Engineer: The surface our antibody Fv covers is a largely helical face, bordered by lysine-bearing loops, on the ribonuclease P protein component of a candidate division KSB1 bacterium.

The target is: MHSAKLYSLKAGERLRGRKEFDELFQKGKRLTGKFVVIYYLPNNKRKVGFTVSKHYRRAVDRNRIKRLLREVYRQNKTLFKGRFIFFAKYSKPLPQYSQILADVLTLGQQIENH

The starting binder is: VH: EVQLQESGPSLVKPSQTLSLTCSVTGDSISSRYWSWIRKFPGNKLEYMGYIGGSGNTYYHPSLKSRISITRDTSKNQHYLQLSSVTTEDTATYYCANFNGEYWGEGTLVTVSA VL: DIVLTQSPATLSVTPGDSVSLSCRASQSIDKQLHWYQQKSHESPRLLIKYATQLQSGIPSRFSGSGSGTDFTLSINSVETEDFGMYFCQQLVSLTRTFGGGTKLEIK

A model of the two together, with the target as the first chain:
């Protein structure tokens, strides 16, 4: 079960449906940070999805973390050409913007540097 | 092959602004994040900050009132400015890509009256 | 902020010895740590990515281990070209702090 709904993104940029998410989970290159995991497949067209650990039991916490992921992506879109899932790992206390940003930047540079 | 080269004055007077250029060949500066790092006498390294592909920046909190990182994409260069320098800013200054795979040769800047 | 403590500060060895260099983080950084070598009059050189991954072009006598707060860089059979400074760097915080370094020198 995937939380595929994306707020504040253009419709053409969002991953749509279980099939698109499952393809990235199954076939995508997996890059693991302390707070974030990125799944990646190359593509000429941008597609992005945002998910969080099911261990975040409160909807307010899950929504807050998804918002942080979306904001980090929006501010750094030039790193991310292709298809991506951004997954927030469970963390106590909740991850801050700067912690998510540090992971996303470090992991995103691996994609560019082969 | 990505290559980086620092350039600028080797001697700067206290209270002036230190200005350095990083020239990049082998890749577009718009496609990567680029860092400035300095090494003090005594072999201590300090991460100063970065500039990203869209021109977005990060500055180390200890420097943020004095540091500016900018770019010129048409020249494929990015720049470091550090204002109000003191002798404690004497260091070898490096530019590098974000994950530290490519480094410039470094340039020694001495701050002295 | 995240502090990295490297030990020993100086390690004197004879070529052919095997050595281990320590880096300890003030809080968990998982595997988000790089190791660099810097020889005299040279720029830093990335050796190990993400605590354990050998960078392309680095000799296999170098290896990294650890996770969380305790990290080790190992050099199996030190060669004369290996003398110099070694630094760790954390990648969890945007401050991207370096450790104080270990000087590897000839005995």
């Amino acid at each position: 079960m995937h939380s595929a709904k994306l707020y504040s993104l253009k419709a053409g940029e969002r991953l749509r449906g279980r099939k698109e998410f499952d393809e990235l989970f199954q076939k995508g290159k997996r890059l693991t940070g302390k707070f974030v995991v990125i799944y990646y497949l190359p593509n000429n067209k941008r597609k992005v999805g945002f998910t969080v650990s099911k261990h975040y039991r409160r909807a307010v916490d899950r929504n807050r973390i998804k918002r942080l992921l979306r904001e980090v992506y929006r501010q750094n879109k030039t790193l991310f050409k292709g298809r991506f899932i951004f997954f927030a790992k469970y963390s106590k206390p909740l991850p801050q913007y700067s912690q998510i940003l540090a992971d996303v930047l470090t992991l995103g540079q691996q994609i560019e540097n082969h | 092959e990505v290559q980086l080269q620092e350039s600028g004055p080797s001697l700067v007077k206290p209270s002036q602004t230190l200005s350095l250029t990083c020239s990049v060949t082998g890749d577009s500066i718009s496609s990567r994040y680029w860092s400035w790092i300095r090494k003090f006498p005594g072999n201590k390294l300090e991460y100063m900050g970065y500039i990203g592909g869209s021109g977005n920046t990060y500055y180390h909190p200890s420097l943020k009132s004095r540091i500016s990182i900018t770019r010129d994409t048409s020249k494929n260069q990015h720049y470091l400015q550090l204002s109000s320098v003191t002798t404690e800013d004497t260091a070898t200054y490096y530019c590098a890509n974000f994950n530290g795979e490519y480094w410039g040769e470094g340039t020694l800047v001495t701050v002295s009256a | 902020d995240i502090v990295l403590t490297q030990s020993p500060a100086t390690l004197s060895v004879t070529p052919g010895d095997s050595v281990s260099l320590s880096c300890r983080a003030s809080q968990s950084i998982d595997k988000q740590l790089h190791w660099y070598q810097q020889k005299s009059h040279e720029s830093p050189r990335l050796l190990i990515k993400y605590a354990t991954q050998l960078q392309s072009g680095i000799p296999s006598r170098f290896s990294g281990s650890g996770s969380g707060t305790d990290f080790t860089l190992s050099i199996n059979s030190v060669e004369t070209e290996d003398f110099g400074m070694y630094f760790c760097q954390q990648l969890v915080s945007l401050t991207r702090t370096f450790g104080g370094g270990t000087k590897l020198e000839i005995k």

Analyst: Numbering runs sequentially along each chain, not by an antibody scheme. All structures and binding effects here are predictions and may be mistaken. Each candidate is compared with the parent sequence, meaning the best design so far.

Engineer: Heavy-chain N99 in CDR-H3 hydrogen-bonds to the backbone of target T106 and rests against Q109. Light-chain L91 in CDR-L3 also contacts T106. Predict how heavy-chain N99->H/light-chain L91->H affects complex formation.

Analyst: It is predicted to be strongly disfavoured, with no reliable pose. Two rings may crowd target T106, but neither swap can be blamed separately.

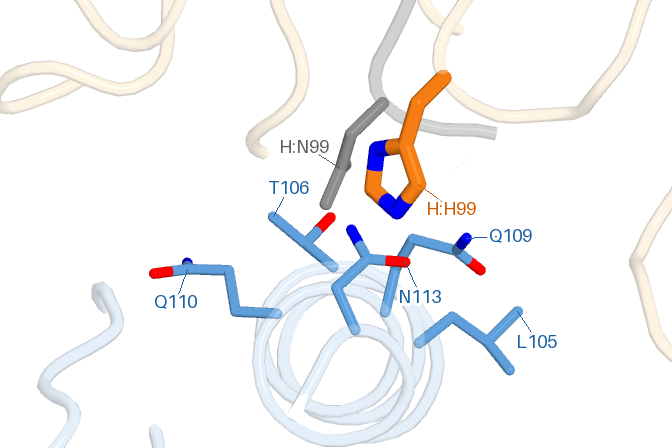
Heavy-chain N99->H near target T106 and Q109, with the old side chain gray, the new one orange and target residues blue. These views use one predicted model apiece and draw its polar contacts as dashes; the text goes by what most predictions agree on, which may be fewer bonds.

Engineer: What happens to binding with light-chain L91->G alone, at that same contact with target T106?

Analyst: It likely drops sharply, and the binder's placement becomes uncertain. Glycine has no side chain, so it probably leaves a gap and loosens the loop.

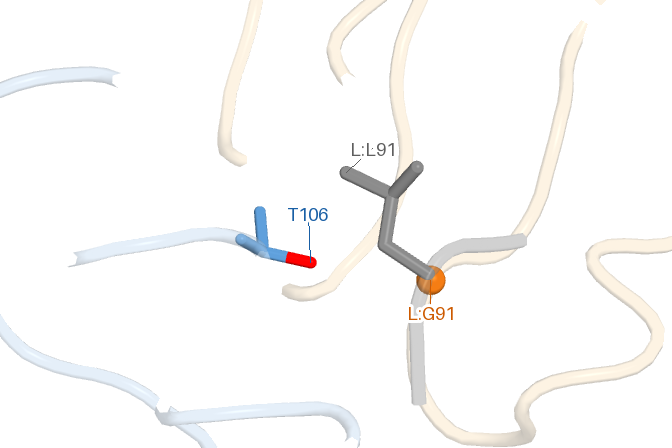
Light-chain L91->G beside target T106.

Engineer: Heavy-chain Y50 in CDR-H2 lies against target L105. How does Y50->E alter the interaction?

Analyst: The predicted interaction is greatly diminished, and no dependable arrangement emerges. A charged carboxylate is presumably a poor substitute for an aromatic ring beside leucine.

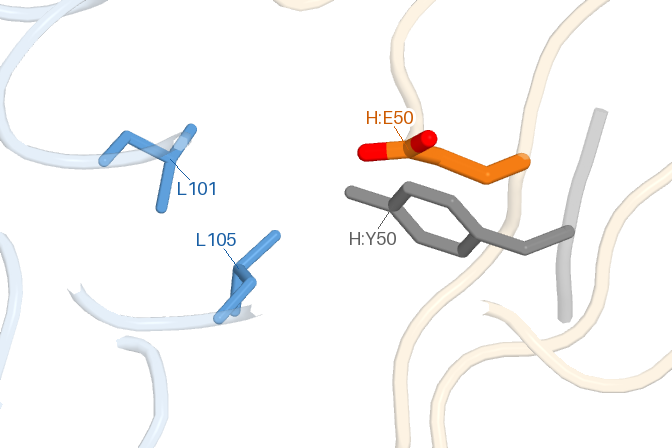
Heavy-chain Y50->E with target L101 and L105.

Engineer: Heavy-chain N97 in CDR-H3 has no steady target contact, while light-chain V92 in CDR-L3 touches target K34 and F35. Is heavy-chain N97->D/light-chain V92->F worse at binding than the parent sequence?

Analyst: Yes, far worse in the prediction, with no trustworthy pose. Either the added charge or the bulky ring could be responsible.

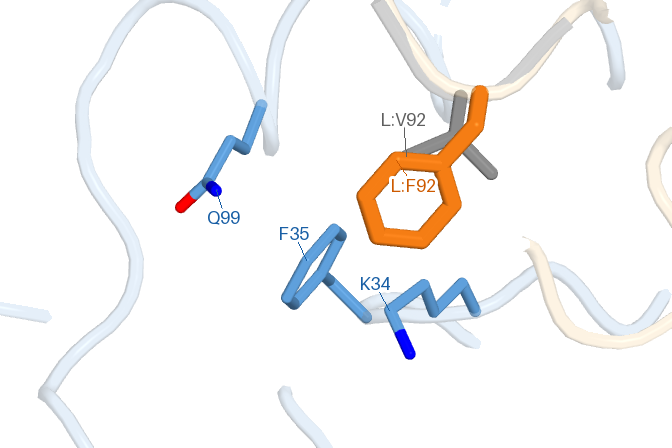
Light-chain V92->F, overlaid on the parent's pose, near target K34 and F35.

Engineer: Heavy-chain G53 in CDR-H2 makes no lasting contact, and light-chain L91 meets target T106. Is binding gained or reduced with heavy-chain G53->I/light-chain L91->V?

Analyst: Reduced, the prediction says. Heavy-chain I53 reaches target L79, while heavy-chain Y33 trades packing on L79 for N76. Light-chain V91 only grazes target T106. Light-chain D30 loses its salt bridge to target K34, and light-chain Q32 its contact with G33. The shorter valine may unsettle that side, though the swaps aren't separated.

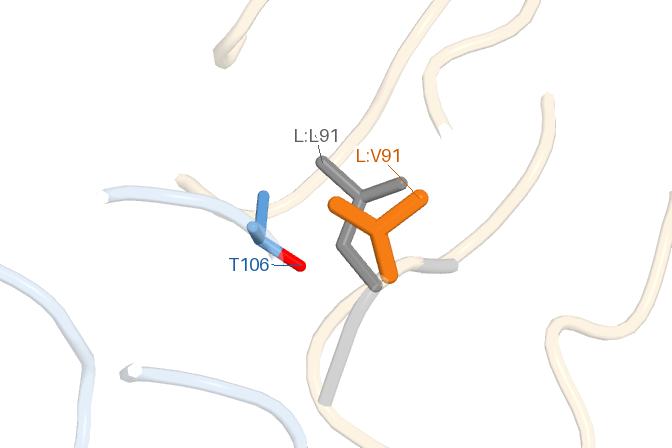
Light-chain L91->V next to target T106.

Engineer: Heavy-chain F98 in CDR-H3 sits against target L105, T106 and Q109. Would I regret ordering F98->Q, binding-wise?

Analyst: Probably; predicted binding gets much worse, and the docking is unresolved. Flexible, polar glutamine likely cannot replace a broad nonpolar ring across that helix.

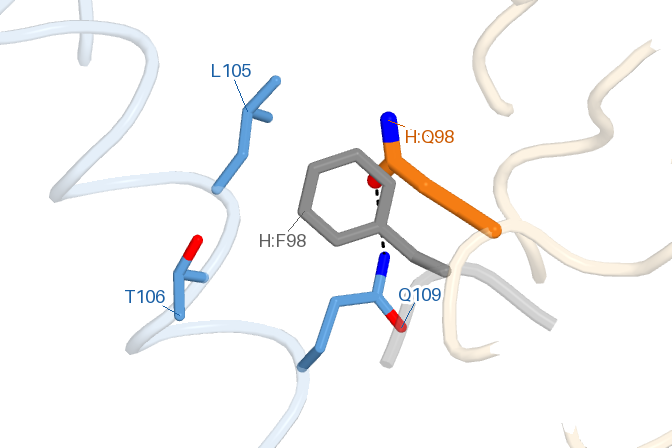
Heavy-chain F98->Q with target L105, T106 and Q109.

Engineer: Heavy-chain Y33 in CDR-H1 hydrogen-bonds to target N76 and contacts L79 and L105. Light-chain R96 in CDR-L3 hydrogen-bonds to target T106. What do you expect for complex formation with heavy-chain Y33->D/light-chain R96->K?

Analyst: I expect it to be heavily disfavoured. No convincing pose appears. Aspartate would put charge beside two leucines, and lysine lacks arginine's hydrogen-bonding geometry, so either could matter.

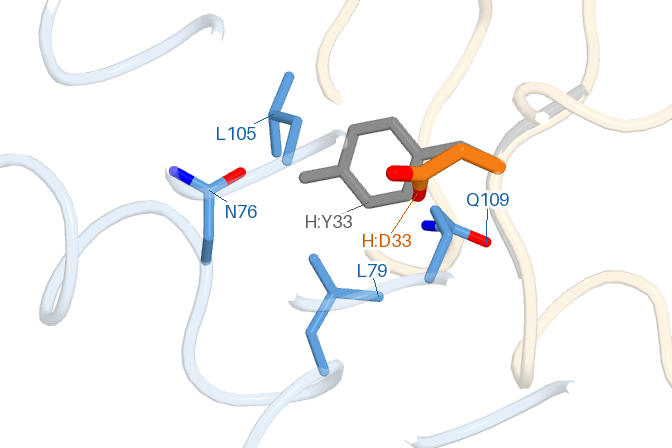
Heavy-chain Y33->D, overlaid on the parent's pose, near target N76, L79 and L105.

Engineer: Heavy-chain S31 in CDR-H1 just brushes target E112. What happens to binding with S31->I?

Analyst: It likely goes up, so this becomes the parent sequence. The isoleucine lightly touches target T78 and L79. Nonpolar bulk may suit that edge, but such faint contacts explain little.

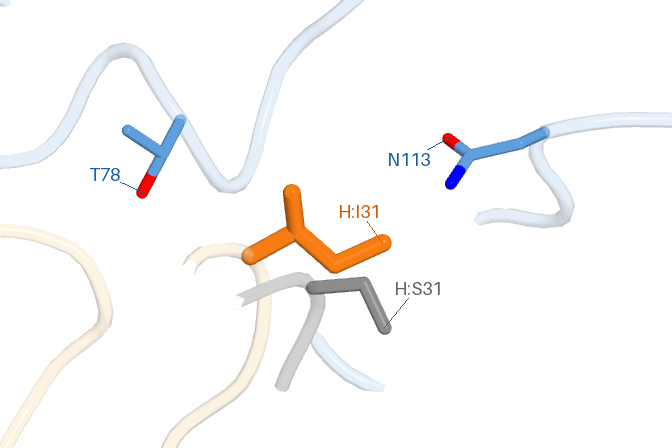
Heavy-chain S31->I with target T78 and N113.

Engineer: Light-chain Q32 in CDR-L1 rests on target G33. How does Q32->V change the interaction?

Analyst: It is predicted to weaken greatly, leaving the pose in doubt. Glycine exposes the target's backbone there, which long, polar glutamine may fit better than short, branched valine.

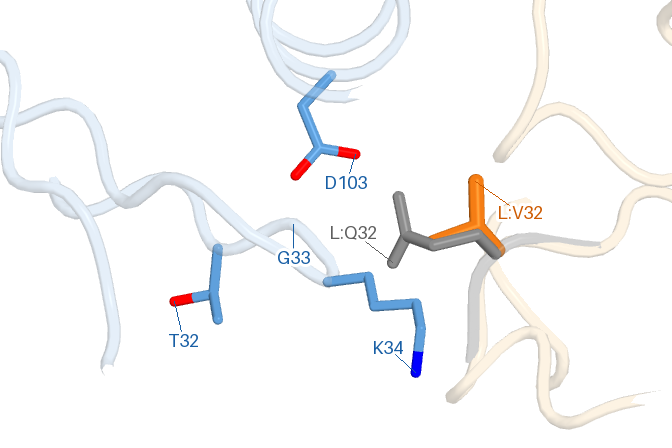
Light-chain Q32->V, overlaid on the parent's pose, near target G33 and K34.

Engineer: Heavy-chain G100 in CDR-H3 has no regular target contact. Light-chain Y50 in CDR-L2 lies on target T106 and Q110, hydrogen-bonding to Q110 and the T106 backbone. Does heavy-chain G100->P/light-chain Y50->F bind worse than the parent sequence?

Analyst: No, it's predicted to bind better, and both swaps carry forward. Light-chain F50 gives up those hydrogen bonds but covers target T106, L107 and Q110. Heavy-chain P100 makes no steady contact. Hydrogen bonds also disappear from heavy-chain N56 to target N76 and from heavy-chain N99 to the T106 backbone. Wider nonpolar packing or a proline-stiffened loop may compensate, but the credit can't be divided.

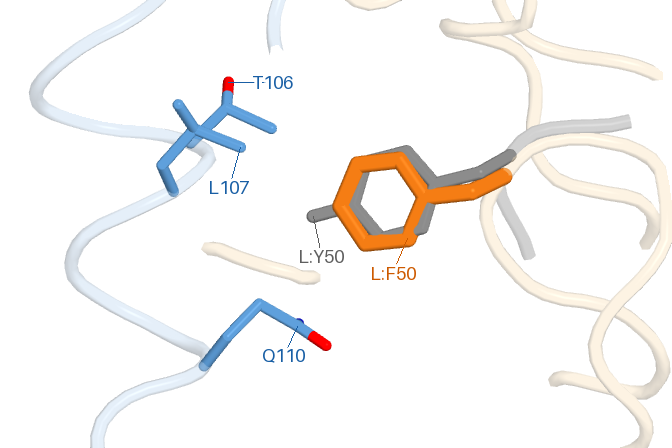
Light-chain Y50->F with target T106, L107 and Q110.

Engineer: Light-chain L91 still contacts target T106. Is binding gained or reduced with L91->N?

Analyst: Greatly reduced, by prediction. Asparagine keeps that contact, yet light-chain D30 loses its salt bridge to target K34 and light-chain Q32 leaves G33, as in the valine candidate. I infer that leucine's size and nonpolar shape help position the neighbouring CDR-L1.

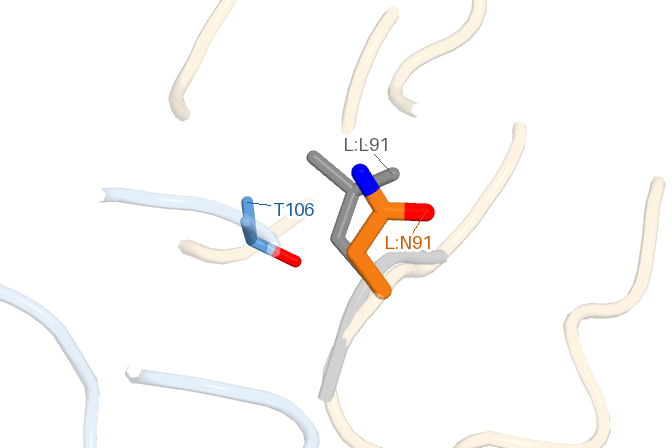
Light-chain L91->N beside target T106.

Engineer: Heavy-chain T57 in CDR-H2 doesn't consistently touch the target, and light-chain L94 in CDR-L3 leans on target A102. Is heavy-chain T57->V/light-chain L94->A an order I'd regret?

Analyst: Probably, since predicted binding falls steeply and no credible pose forms. Alanine may leave a hollow against the helix, though the heavy-chain swap could contribute.

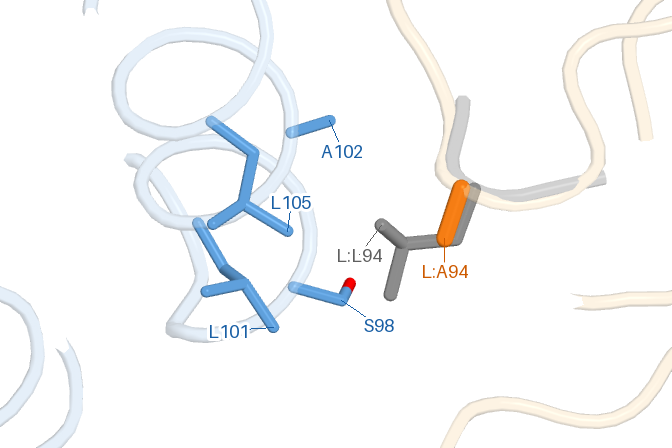
Light-chain L94->A near target L101, A102 and L105.

Engineer: Heavy-chain N99 now only skims target Q109. Predict the effect of N99->H alone on complex formation.

Analyst: Complex formation is predicted to be disfavoured. Histidine packs against target Q109, so the added contact doesn't explain the decline. Compact asparagine may simply suit the loop better.

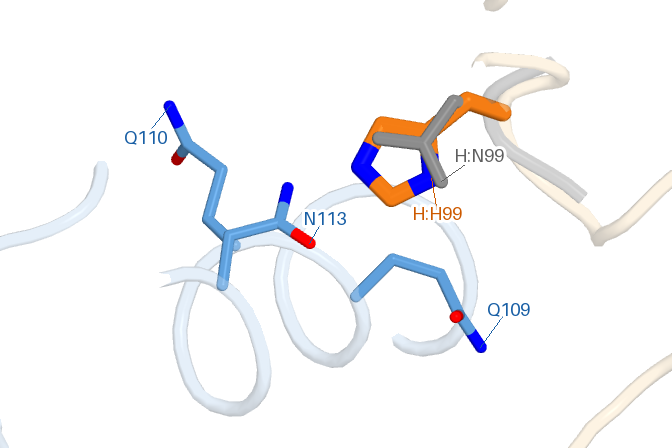
Heavy-chain N99->H with target Q109, Q110 and N113.

Engineer: Light-chain S93 in CDR-L3 makes a glancing contact with target A102. Where does binding go with S93->Y?

Analyst: It likely goes down. Tyrosine reaches target Q99, and the contacts give no clear reason for the loss.

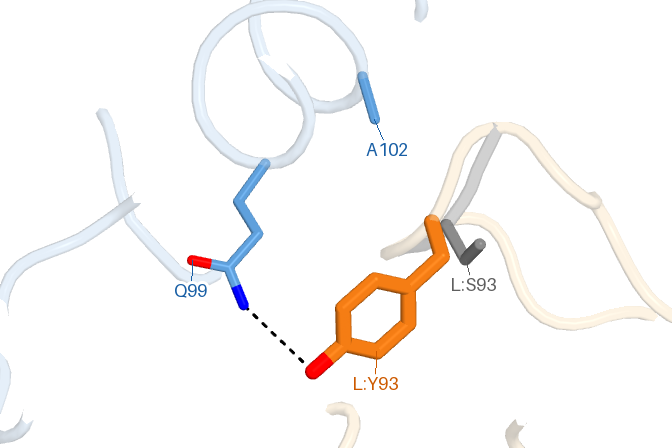
Light-chain S93->Y near target Q99 and A102.

Engineer: Light-chain F50 covers target T106, L107 and Q110, and light-chain V92 meets target K34 and F35. How does light-chain F50->D/V92->L alter the interaction?

Analyst: The modelled interaction is much diminished, without a settled pose. Aspartate replaces ring packing with charge, while leucine may crowd the target's loop. Both candidates enlarging light-chain V92 fare badly, but each includes another swap.

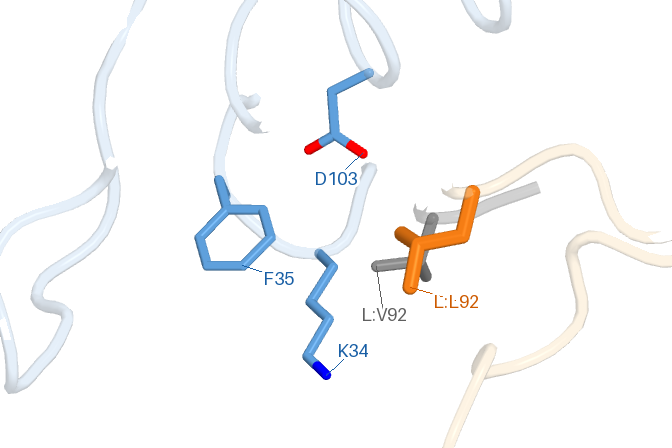
Light-chain V92->L near target K34 and F35.

Engineer: Light-chain T95 in CDR-L3 has no stable target contact. Is T95->L worse at binding than the parent sequence?

Analyst: No, it's predicted to be better, and it is kept. Leucine makes no steady contact either, so the effect is probably indirect. Heavy-chain N97 now packs on target Q109, heavy-chain F98 trades packing on Q109 for a hydrogen bond from its own backbone, and heavy-chain N99 regains its bond to the T106 backbone. Heavy-chain Y50 and S54 lose contact with target L105 and Y7, respectively.

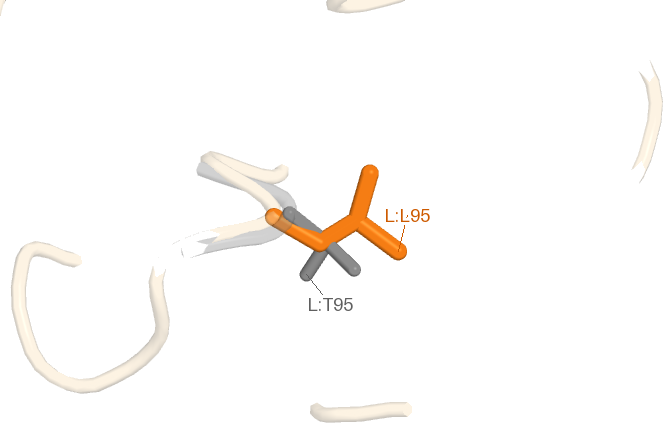
Light-chain T95->L, with no target residue close enough to be drawn.

Engineer: Which design is best overall?

Analyst: The one carrying heavy-chain S31->I/G100->P and light-chain Y50->F/T95->L. It is predicted to bind far better than the start, with a confidently modelled interface.

Its sequence is: VH: EVQLQESGPSLVKPSQTLSLTCSVTGDSISIRYWSWIRKFPGNKLEYMGYIGGSGNTYYHPSLKSRISITRDTSKNQHYLQLSSVTTEDTATYYCANFNPEYWGEGTLVTVSA VL: DIVLTQSPATLSVTPGDSVSLSCRASQSIDKQLHWYQQKSHESPRLLIKFATQLQSGIPSRFSGSGSGTDFTLSINSVETEDFGMYFCQQLVSLLRTFGGGTKLEIK

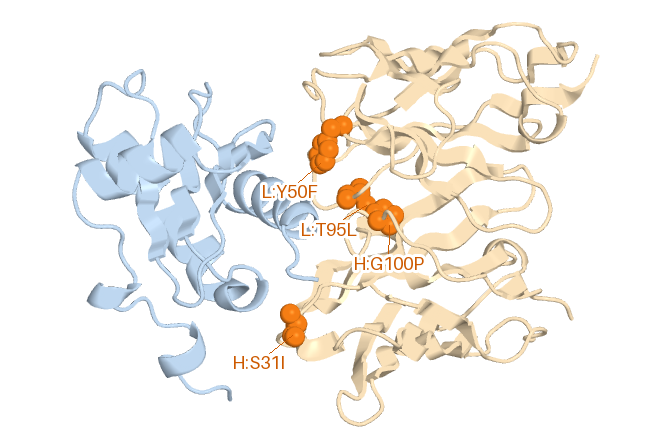
The whole final complex, with the target pale blue, the binder pale orange and side chains that differ from the start as orange spheres.

Engineer: So what does this target want from a binder?

Analyst: The predictions favour aromatic and nonpolar cover along the helix bearing target L105 and T106. Heavy-chain F98 lies across both, heavy-chain Y33 links L105 to N76 and L79, light-chain F50 covers T106, L107 and Q110, and light-chain L91 and L94 meet T106 and A102, respectively.

They also favour polar partners around that core: heavy-chain N99 and E101 for target Q109, light-chain R96 for T106, light-chain Q32 for G33, and acidic light-chain D30 for K34 and K89. Support for light-chain V92, L94 and R96 and heavy-chain Y33 comes only from paired swaps, while D30 and E101 are judged on contacts alone.

The favoured changes are nonpolar residues at marginal or noncontacting positions, such as heavy-chain I31 and light-chain L95, and the pairing of heavy-chain P100 with light-chain F50. The predictions argue against replacing interface aromatics such as heavy-chain Y50 and F98 with charged or polar residues, shrinking or polarizing light-chain L91, or adding rings at heavy-chain N99 and light-chain S93 merely to gain contact.